# Binder design against Bacteriocin-protection, YdeI or OmpD-Associated

The target is the bacterial protein Bacteriocin-protection, YdeI or OmpD-Associated.

Target sequence: MNEPGLEQVRAAKADGRWDNANTASELNVPEDFLAALEDNPEAKRFFDTLNKSSRYVIAHELTNAKKTVTRKKRFNKFLNMLLRGAKP

Starting minibinder: MTTDEQIEELEDKFDEKLEEIMKEFQKVESNGGNPDDDDDVLEELEKKFEKVTKEFNKEVKEVEKEDS

Predicted structure:
Amino acid sequence: MNEPGLEQVRAAKADGRWDNANTASELNVPEDFLAALEDNPEAKRFFDTLNKSSRYVIAHELTNAKKTVTRKKRFNKFLNMLLRGAKP
Amino acid sequence: MTTDEQIEELEDKFDEKLEEIMKEFQKVESNGGNPDDDDDVLEELEKKFEKVTKEFNKEVKEVEKEDS
Repeated sequence: MNEPGLEQVRAAKADGRWDNANTASELNVPEDFLAALEDNPEAKRFFDTLNKSSRYVIAHELTNAKKTVTRKKRFNKFLNMLLRGAKP
Repeated sequence: MTTDEQIEELEDKFDEKLEEIMKEFQKVESNGGNPDDDDDVLEELEKKFEKVTKEFNKEVKEVEKEDS
């Protein structure tokens, strides 16, 4: 059950330690998206070249999805765009 | 149409509005060449996104309210 373990990490951030450890530039991007970037070096490298506005767009659309199917579609859309070197 | 389908339609409209805003900001990047005031660009983007998001959240609440 490795997927629930990642969800437990998010629960720990409620202590405030998580907020202190995060950088401002990555604070809003969901952890599962960041983890996917680590598994896809080309996407990670391109993501690191993005300005703050583009990173905000990704974070905003993922966090404001109301339905799981919509969040998954946005997640995959952005990841595939970054893999191709396309800006959001 | 189910509540879930109504919310998904609202999410699609939300995406369209956000894409329009992103096109405006892509034009700014092309003109500047350098992101001189990256924080100023982000602030303006956030304001436009927050306005659309506020409208979206209101519409979702109305759909959920009618269902209850």

All structures and changes in binding here are predicted, not measured.

## Design 1: Asp4Glu and Phe49Ile

Think of Asp4Glu with Phe49Ile as neutral for predicted binding. On the binder's first helix, Glu4 still touches target Lys67 but loses the salt bridge. On the second, Ile49 keeps target Tyr56 and His60 but misses Val57. Binder Met22 gains target Ser53, which may compensate. The starting design remains the current lead.

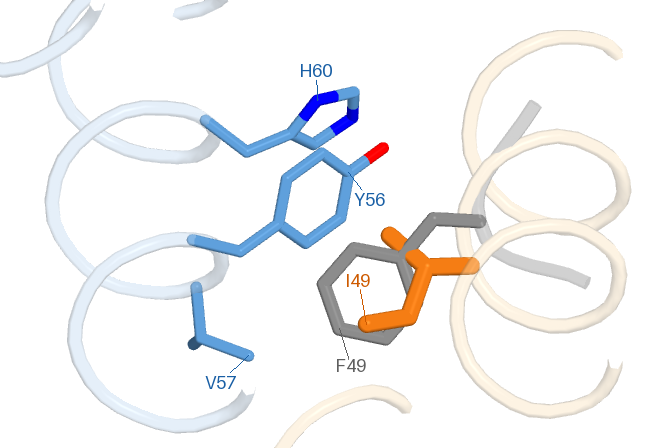
Phe49Ile beside target Tyr56, Val57 and His60, with the old side chain gray, the new one orange and target residues blue. Here and below, any dashes link polar atoms that lie close in one sampled model; a bond that most other predictions lack is treated as absent in the text.

## Design 2: Glu8Ala and Glu29Lys

Glu8Ala with Glu29Lys is predicted to disfavor complex formation. The short Ala8 no longer reaches target Lys67, and reversing the charge at binder position 29 removes a salt bridge to target Lys87. Either loss could be responsible.

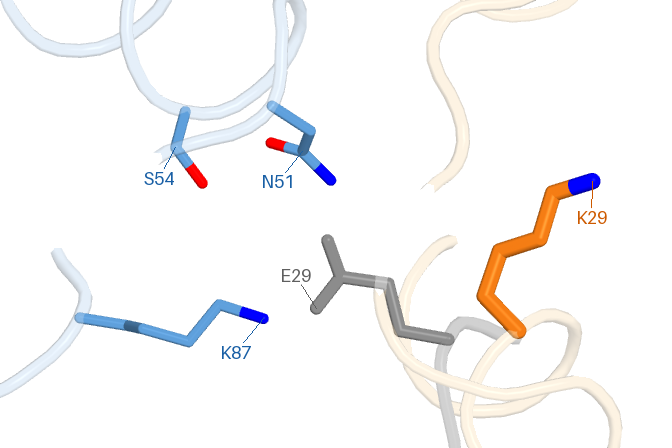
Glu29Lys with target Asn51, Ser54 and Lys87.

## Design 3: Glu11Gln and Glu29Val

With Glu11Gln and Glu29Val, the modelled binder grips the target far worse, and its placement is uncertain. In the current lead, Glu11 hydrogen-bonds to target Thr70 and the backbone of Lys66 and Lys67. Neutralizing it probably weakens that anchor, while Val29 cannot form a salt bridge.

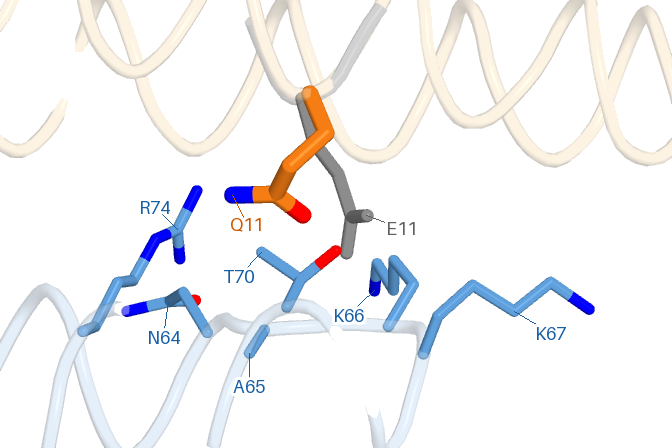
Glu11Gln laid onto the earlier pose, with target Lys66, Lys67, Thr70 and Arg74.

## Design 4: Glu8Val and Gln26Arg

Glu8Val and Gln26Arg render the binder stickier in the prediction. Val8 retains the contact with target Lys67, and its hydrocarbon may suit the lysine's nonpolar stem. Arg26, like the glutamine, only grazes target Pro88. The contacts do not establish which change helps, and both carry forward in the new lead.

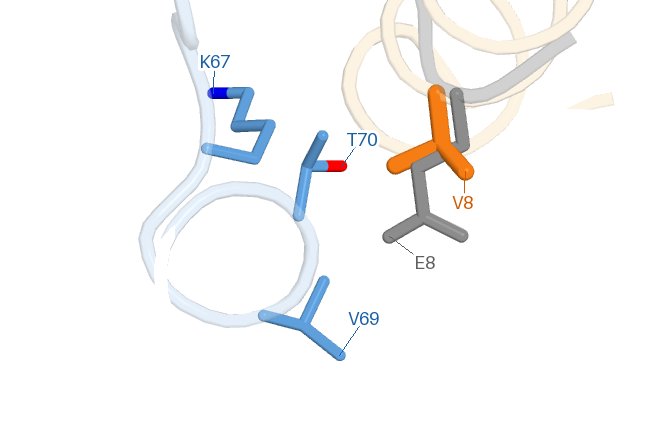
Glu8Val with target Lys67, Val69 and Thr70.

## Design 5: Glu11Trp and Phe49Gly

Against the target, Glu11Trp and Phe49Gly make for a far worse predicted binder, with no reliable placement. Tryptophan cannot reproduce Glu11's hydrogen bonds to the target's Lys66–Lys67 loop. Glycine removes the ring that covered target Tyr56, Val57 and His60, and may also loosen the helix.

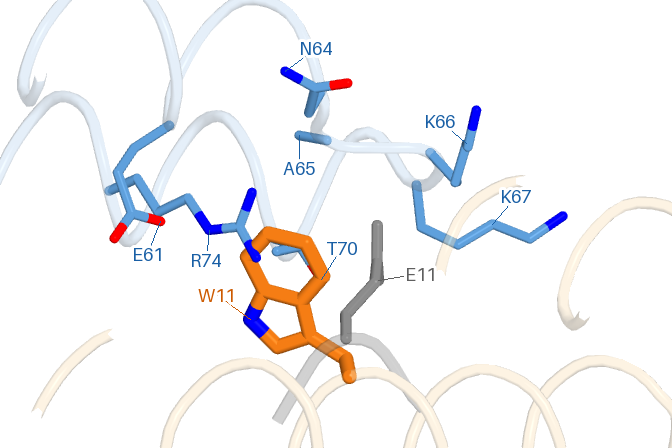
Glu11Trp laid onto the earlier pose, with target Lys66, Lys67, Thr70 and Arg74.

## Design 6: Asp4Gln and Phe49Leu

Relative to the current lead, Asp4Gln and Phe49Leu weaken the predicted association. Gln4 trades the salt bridge to target Lys67 for a hydrogen bond, and Leu49 loses target Val57. Design 1 tolerates similar losses, so the difference may lie in position 4's charge or position 49's shape.

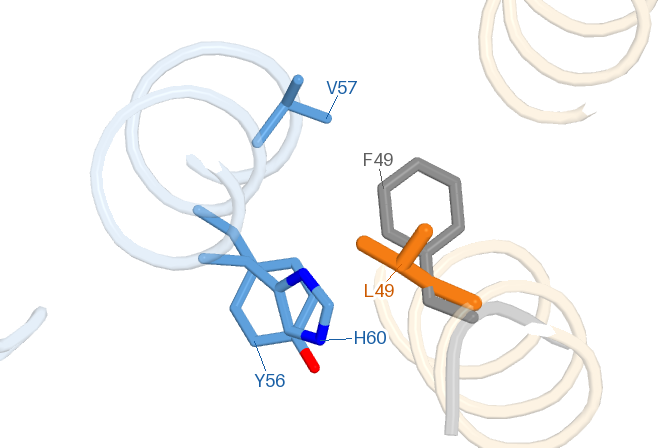
Phe49Leu with target Tyr56, Val57 and His60.

## Design 7: Glu11Met and Met22Trp

Think of Glu11Met with Met22Trp as a large downgrade to predicted binding. No trustworthy complex emerges. Met11 lacks the carboxylate that held the target's loop backbone, and a bulky Trp22 may not fit where methionine rested against target Val57.

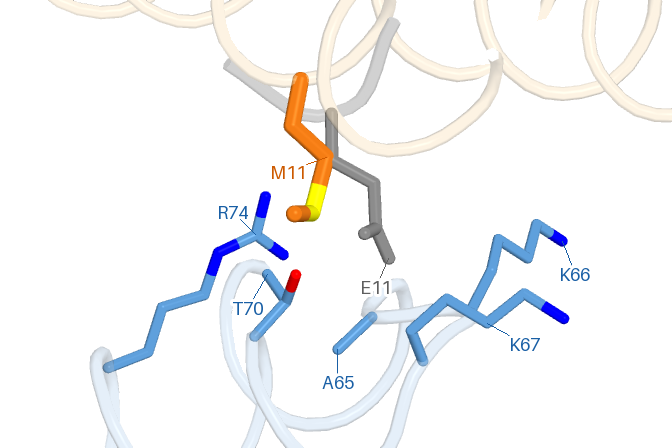
Glu11Met laid onto the earlier pose, with target Lys66, Lys67, Thr70 and Arg74.

## Design 8: Leu42Phe and Glu46Lys

Leu42Phe with Glu46Lys is predicted to favor complex formation. On the second helix, Phe42 keeps target Lys52 and Tyr56 and adds Ser53, while Lys46 lies against Tyr56 as the glutamate did. Binder Leu45 loses Tyr56, but Phe14 gains target Arg74 and Leu18 gains target Glu61. The larger ring plausibly fills the surface better, though neither change is isolated. Both join the current lead.

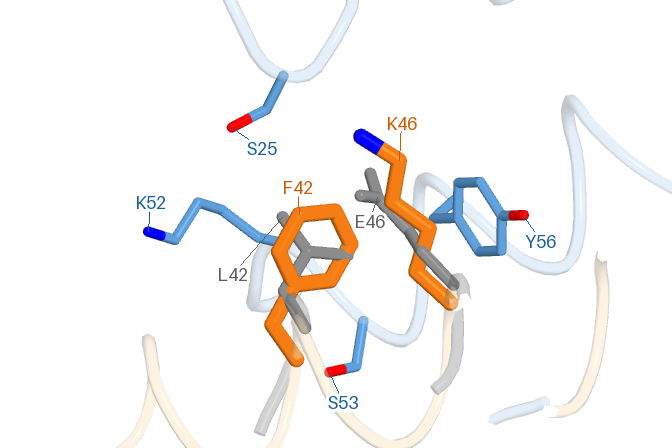
Leu42Phe and Glu46Lys with target Lys52, Ser53 and Tyr56.

## Design 9: Leu18Tyr and Leu45Met

With Leu18Tyr and Leu45Met, the modelled binder grips the target worse. Tyr18 adds target His60 to its Glu61 contact, and Met45 extends from target Ser53 to Tyr56 and Val57. Meanwhile, binder Glu11 loses some contact with target Lys67 and Arg74, and Phe14 leaves target Asn64. Wider local contact does not guarantee a better design.

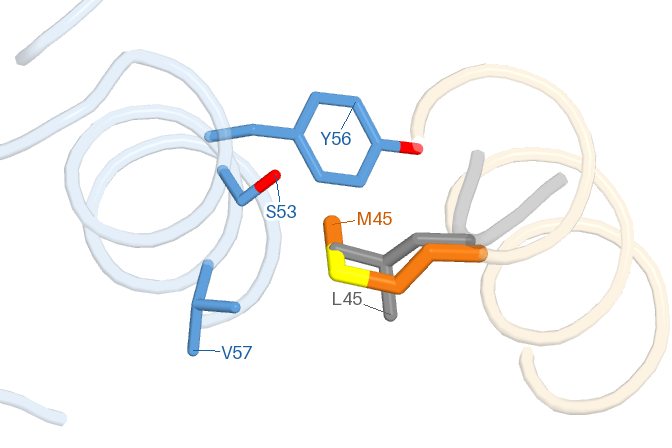
Leu45Met with target Ser53, Tyr56 and Val57.

## Design 10: Leu18Tyr and Glu66Ala

Leu18Tyr and Glu66Ala render the binder about as sticky as before in the prediction, so the current lead stands. Tyr18 again meets target His60 and Glu61, while binder position 66 stays off the interface. The same losses at binder Glu11 and Phe14 recur, perhaps offset by a new salt bridge from Asp15 to target Lys73. This suggests that Met45 is the liability in design 9.

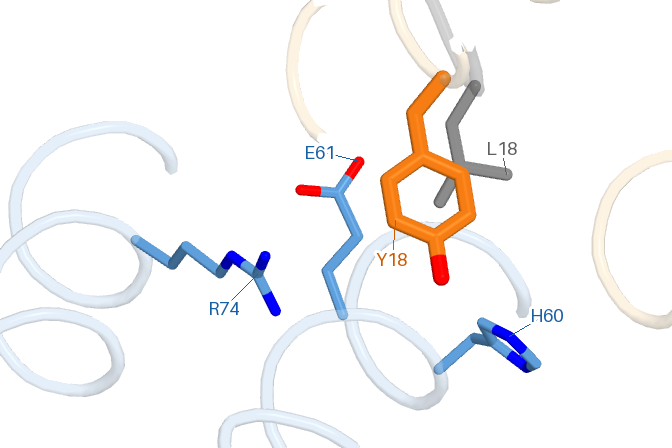
Leu18Tyr with target His60, Glu61 and Arg74.

## Design 11: Phe14Gln and Phe56Asp

Against the target, Phe14Gln and Phe56Asp make for a far worse predicted binder. Gln14 replaces ring contacts to target Asn64 and Arg74 with a hydrogen bond to Arg74. Asp56 loses target Lys66 despite their opposite charges. These sites appear to need nonpolar bulk, though the cost cannot be divided between them.

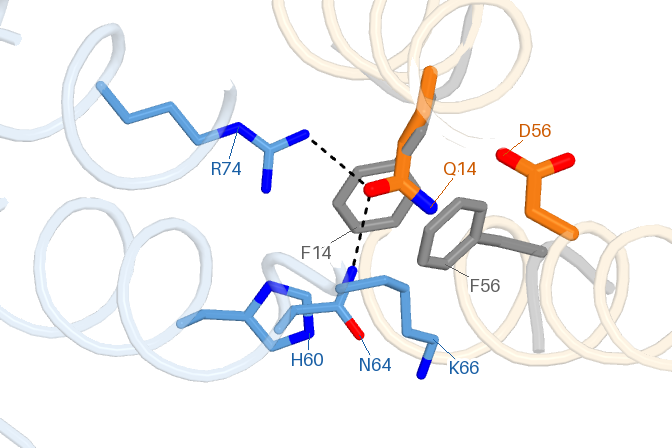
Phe14Gln and Phe56Asp with target His60, Asn64, Lys66 and Arg74.

## Design 12: Glu11Arg and Phe14Met

Relative to the current lead, Glu11Arg and Phe14Met greatly weaken the predicted association and leave the binder's position unresolved. Arg11 brings positive charge to a site lined by target Lys66, Lys67 and Arg74, where repulsion seems likely. Met14 also gives up the ring beside target Asn64.

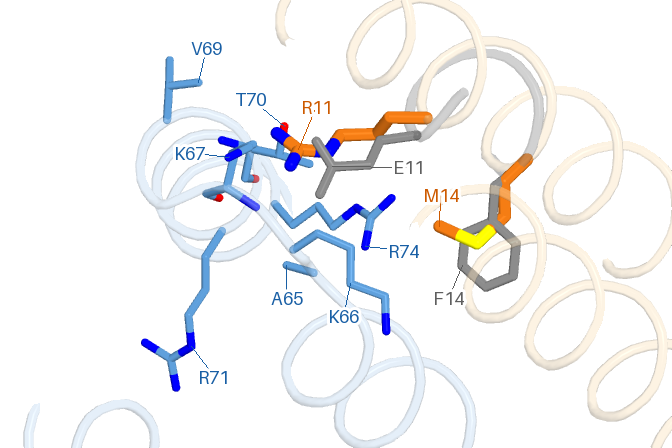
Glu11Arg and Phe14Met laid onto the earlier pose, with target Lys66, Lys67, Thr70 and Arg74.

## Design 13: Leu45Val and Thr53Ala

Think of Leu45Val with Thr53Ala as a downgrade to predicted binding. Val45 still touches target Ser53, but Ala53 loses both the hydrogen bond and the close fit to target His60, the more evident cost. A new salt bridge from binder Glu19 to target Lys77 does not make up for it.

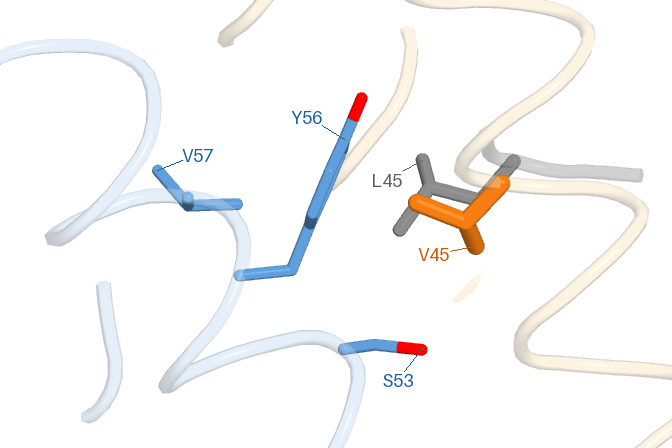
Leu45Val with target Ser53, Tyr56 and Val57.

## Design 14: Lys46Met and Phe49His

Lys46Met with Phe49His is predicted to strongly disfavor complex formation. Met46 keeps target Tyr56. His49 retains target His60 and hydrogen-bonds to Glu61, but leaves Tyr56 and Val57. A polar ring seems a poor match for this largely nonpolar patch.

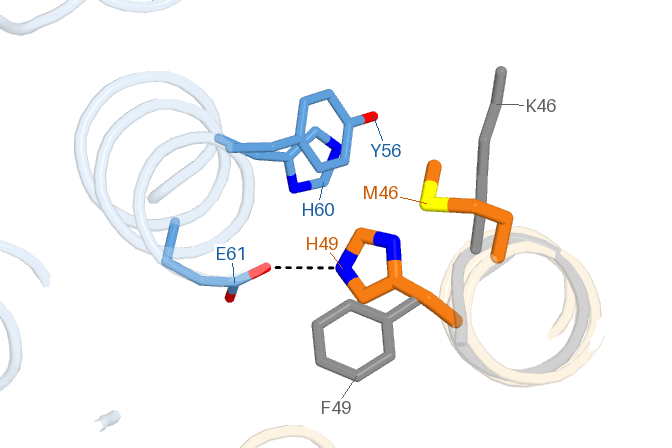
Phe49His and Lys46Met, with the old binder laid onto the new pose, beside target Tyr56, His60 and Glu61.

## Design 15: Glu11Gln and Asp39Trp

With Glu11Gln and Asp39Trp, the modelled binder grips the target far worse. Gln11 keeps hydrogen bonds to target Thr70 and the Lys66 backbone but loses Lys67 and Arg74, suggesting that an amide only partly replaces the carboxylate. Trp39 forfeits the salt bridge to target Lys52 and finds no lasting partner.

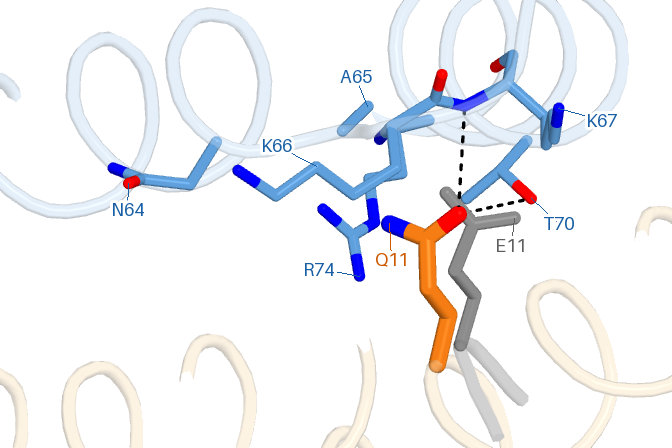
Glu11Gln with target Lys66, Lys67, Thr70 and Arg74.

## Design 16: Asp38Leu and Phe49Met

Asp38Leu and Phe49Met render the binder less sticky in the prediction. Position 38 has no persistent target contact before or after, and Met49 retains target Tyr56, Val57 and His60. The contacts leave the decline unexplained, although a flexible chain may fit less snugly than a ring.

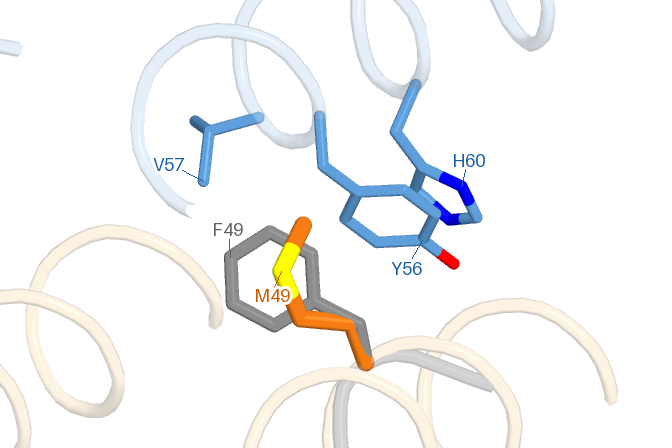
Phe49Met with target Tyr56, Val57 and His60.

## Design 17: Asp12Leu and Phe14Tyr

Against the target, Asp12Leu and Phe14Tyr make for a worse predicted binder. Leu12 drops a salt bridge to target Lys73, and Tyr14 loses target Asn64 and Arg74. Even an added hydroxyl may be hard to accommodate here.

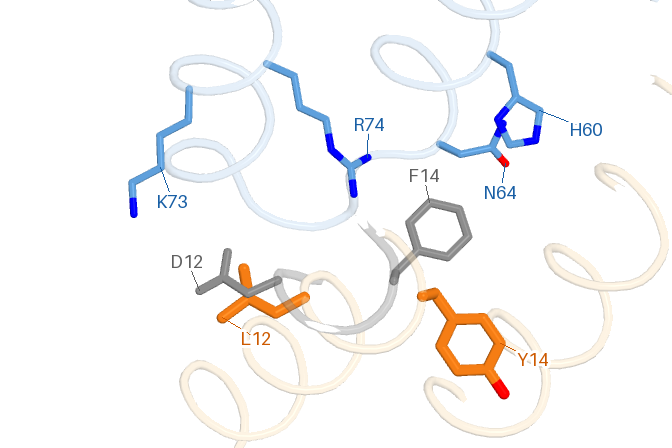
Phe14Tyr and Asp12Leu with target His60, Asn64, Lys73 and Arg74.

## Design 18: Glu29Tyr and Lys46Ile

Relative to the current lead, Glu29Tyr and Lys46Ile weaken the predicted association. Ile46 maintains contact with target Tyr56, but Tyr29 loses the salt bridge to target Lys87. As in designs 2 and 3, the missing acid plausibly contributes.

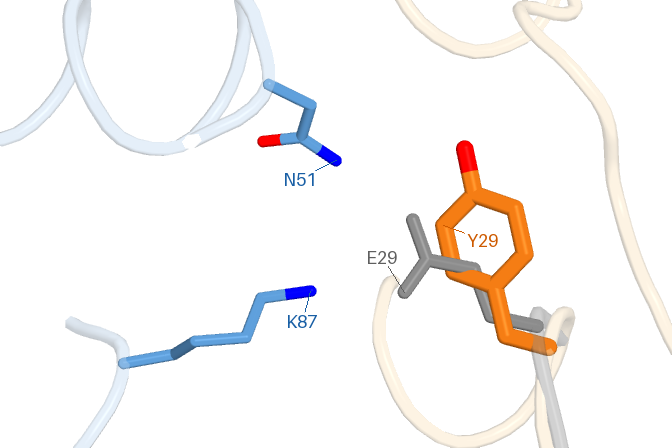
Glu29Tyr with target Asn51 and Lys87.

## The resulting binder

Design 8 is the best overall, carrying Glu8Val, Gln26Arg, Leu42Phe and Glu46Lys. Its predicted binding is far better than the starting design's, and its interface is modelled with confidence.

Final sequence: MTTDEQIVELEDKFDEKLEEIMKEFRKVESNGGNPDDDDDVFEELKKKFEKVTKEFNKEVKEVEKEDS

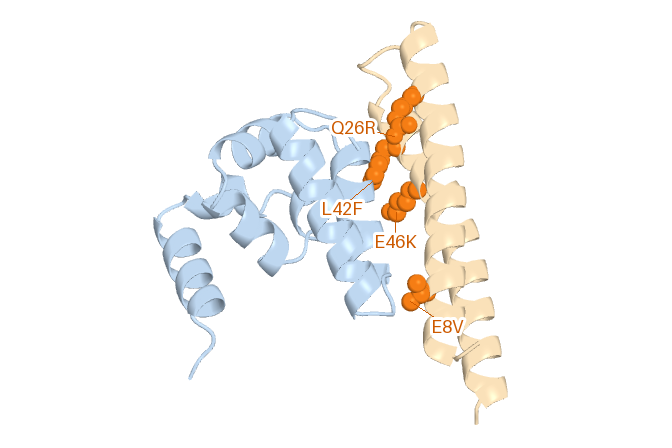
The final complex, with the target pale blue, the binder pale orange and the changed side chains as orange spheres.

## What this target wants

The predictions favor acidic side chains facing the target's basic residues. Binder Glu11 appears central, hydrogen-bonding to target Thr70 and the backbone of Lys66, Lys67 and Arg74. Every design replacing it fares far worse, though each carries a second change. Binder Asp4, Asp12, Asp15, Glu29 and Asp39 pair with target Lys67, Lys73, Arg74, Lys87 and Lys52, respectively.

They also favor phenylalanine at binder position 14 against target Asn64 and Arg74, at 42 against Lys52, Ser53 and Tyr56, at 49 against Tyr56, Val57 and His60, and at 56 against Lys66. Isoleucine at 49 is tolerated in one pairing. Binder Val8 suits target Lys67, Leu45 suits target Ser53, and Thr53 supplies a hydrogen bond to target His60. Arg26 and Lys46 are retained, but their own contributions are unknown.

The predictions argue against removing or reversing the interface's negative charges, exchanging its phenylalanines for polar residues, and treating extra contacts alone as evidence of improvement.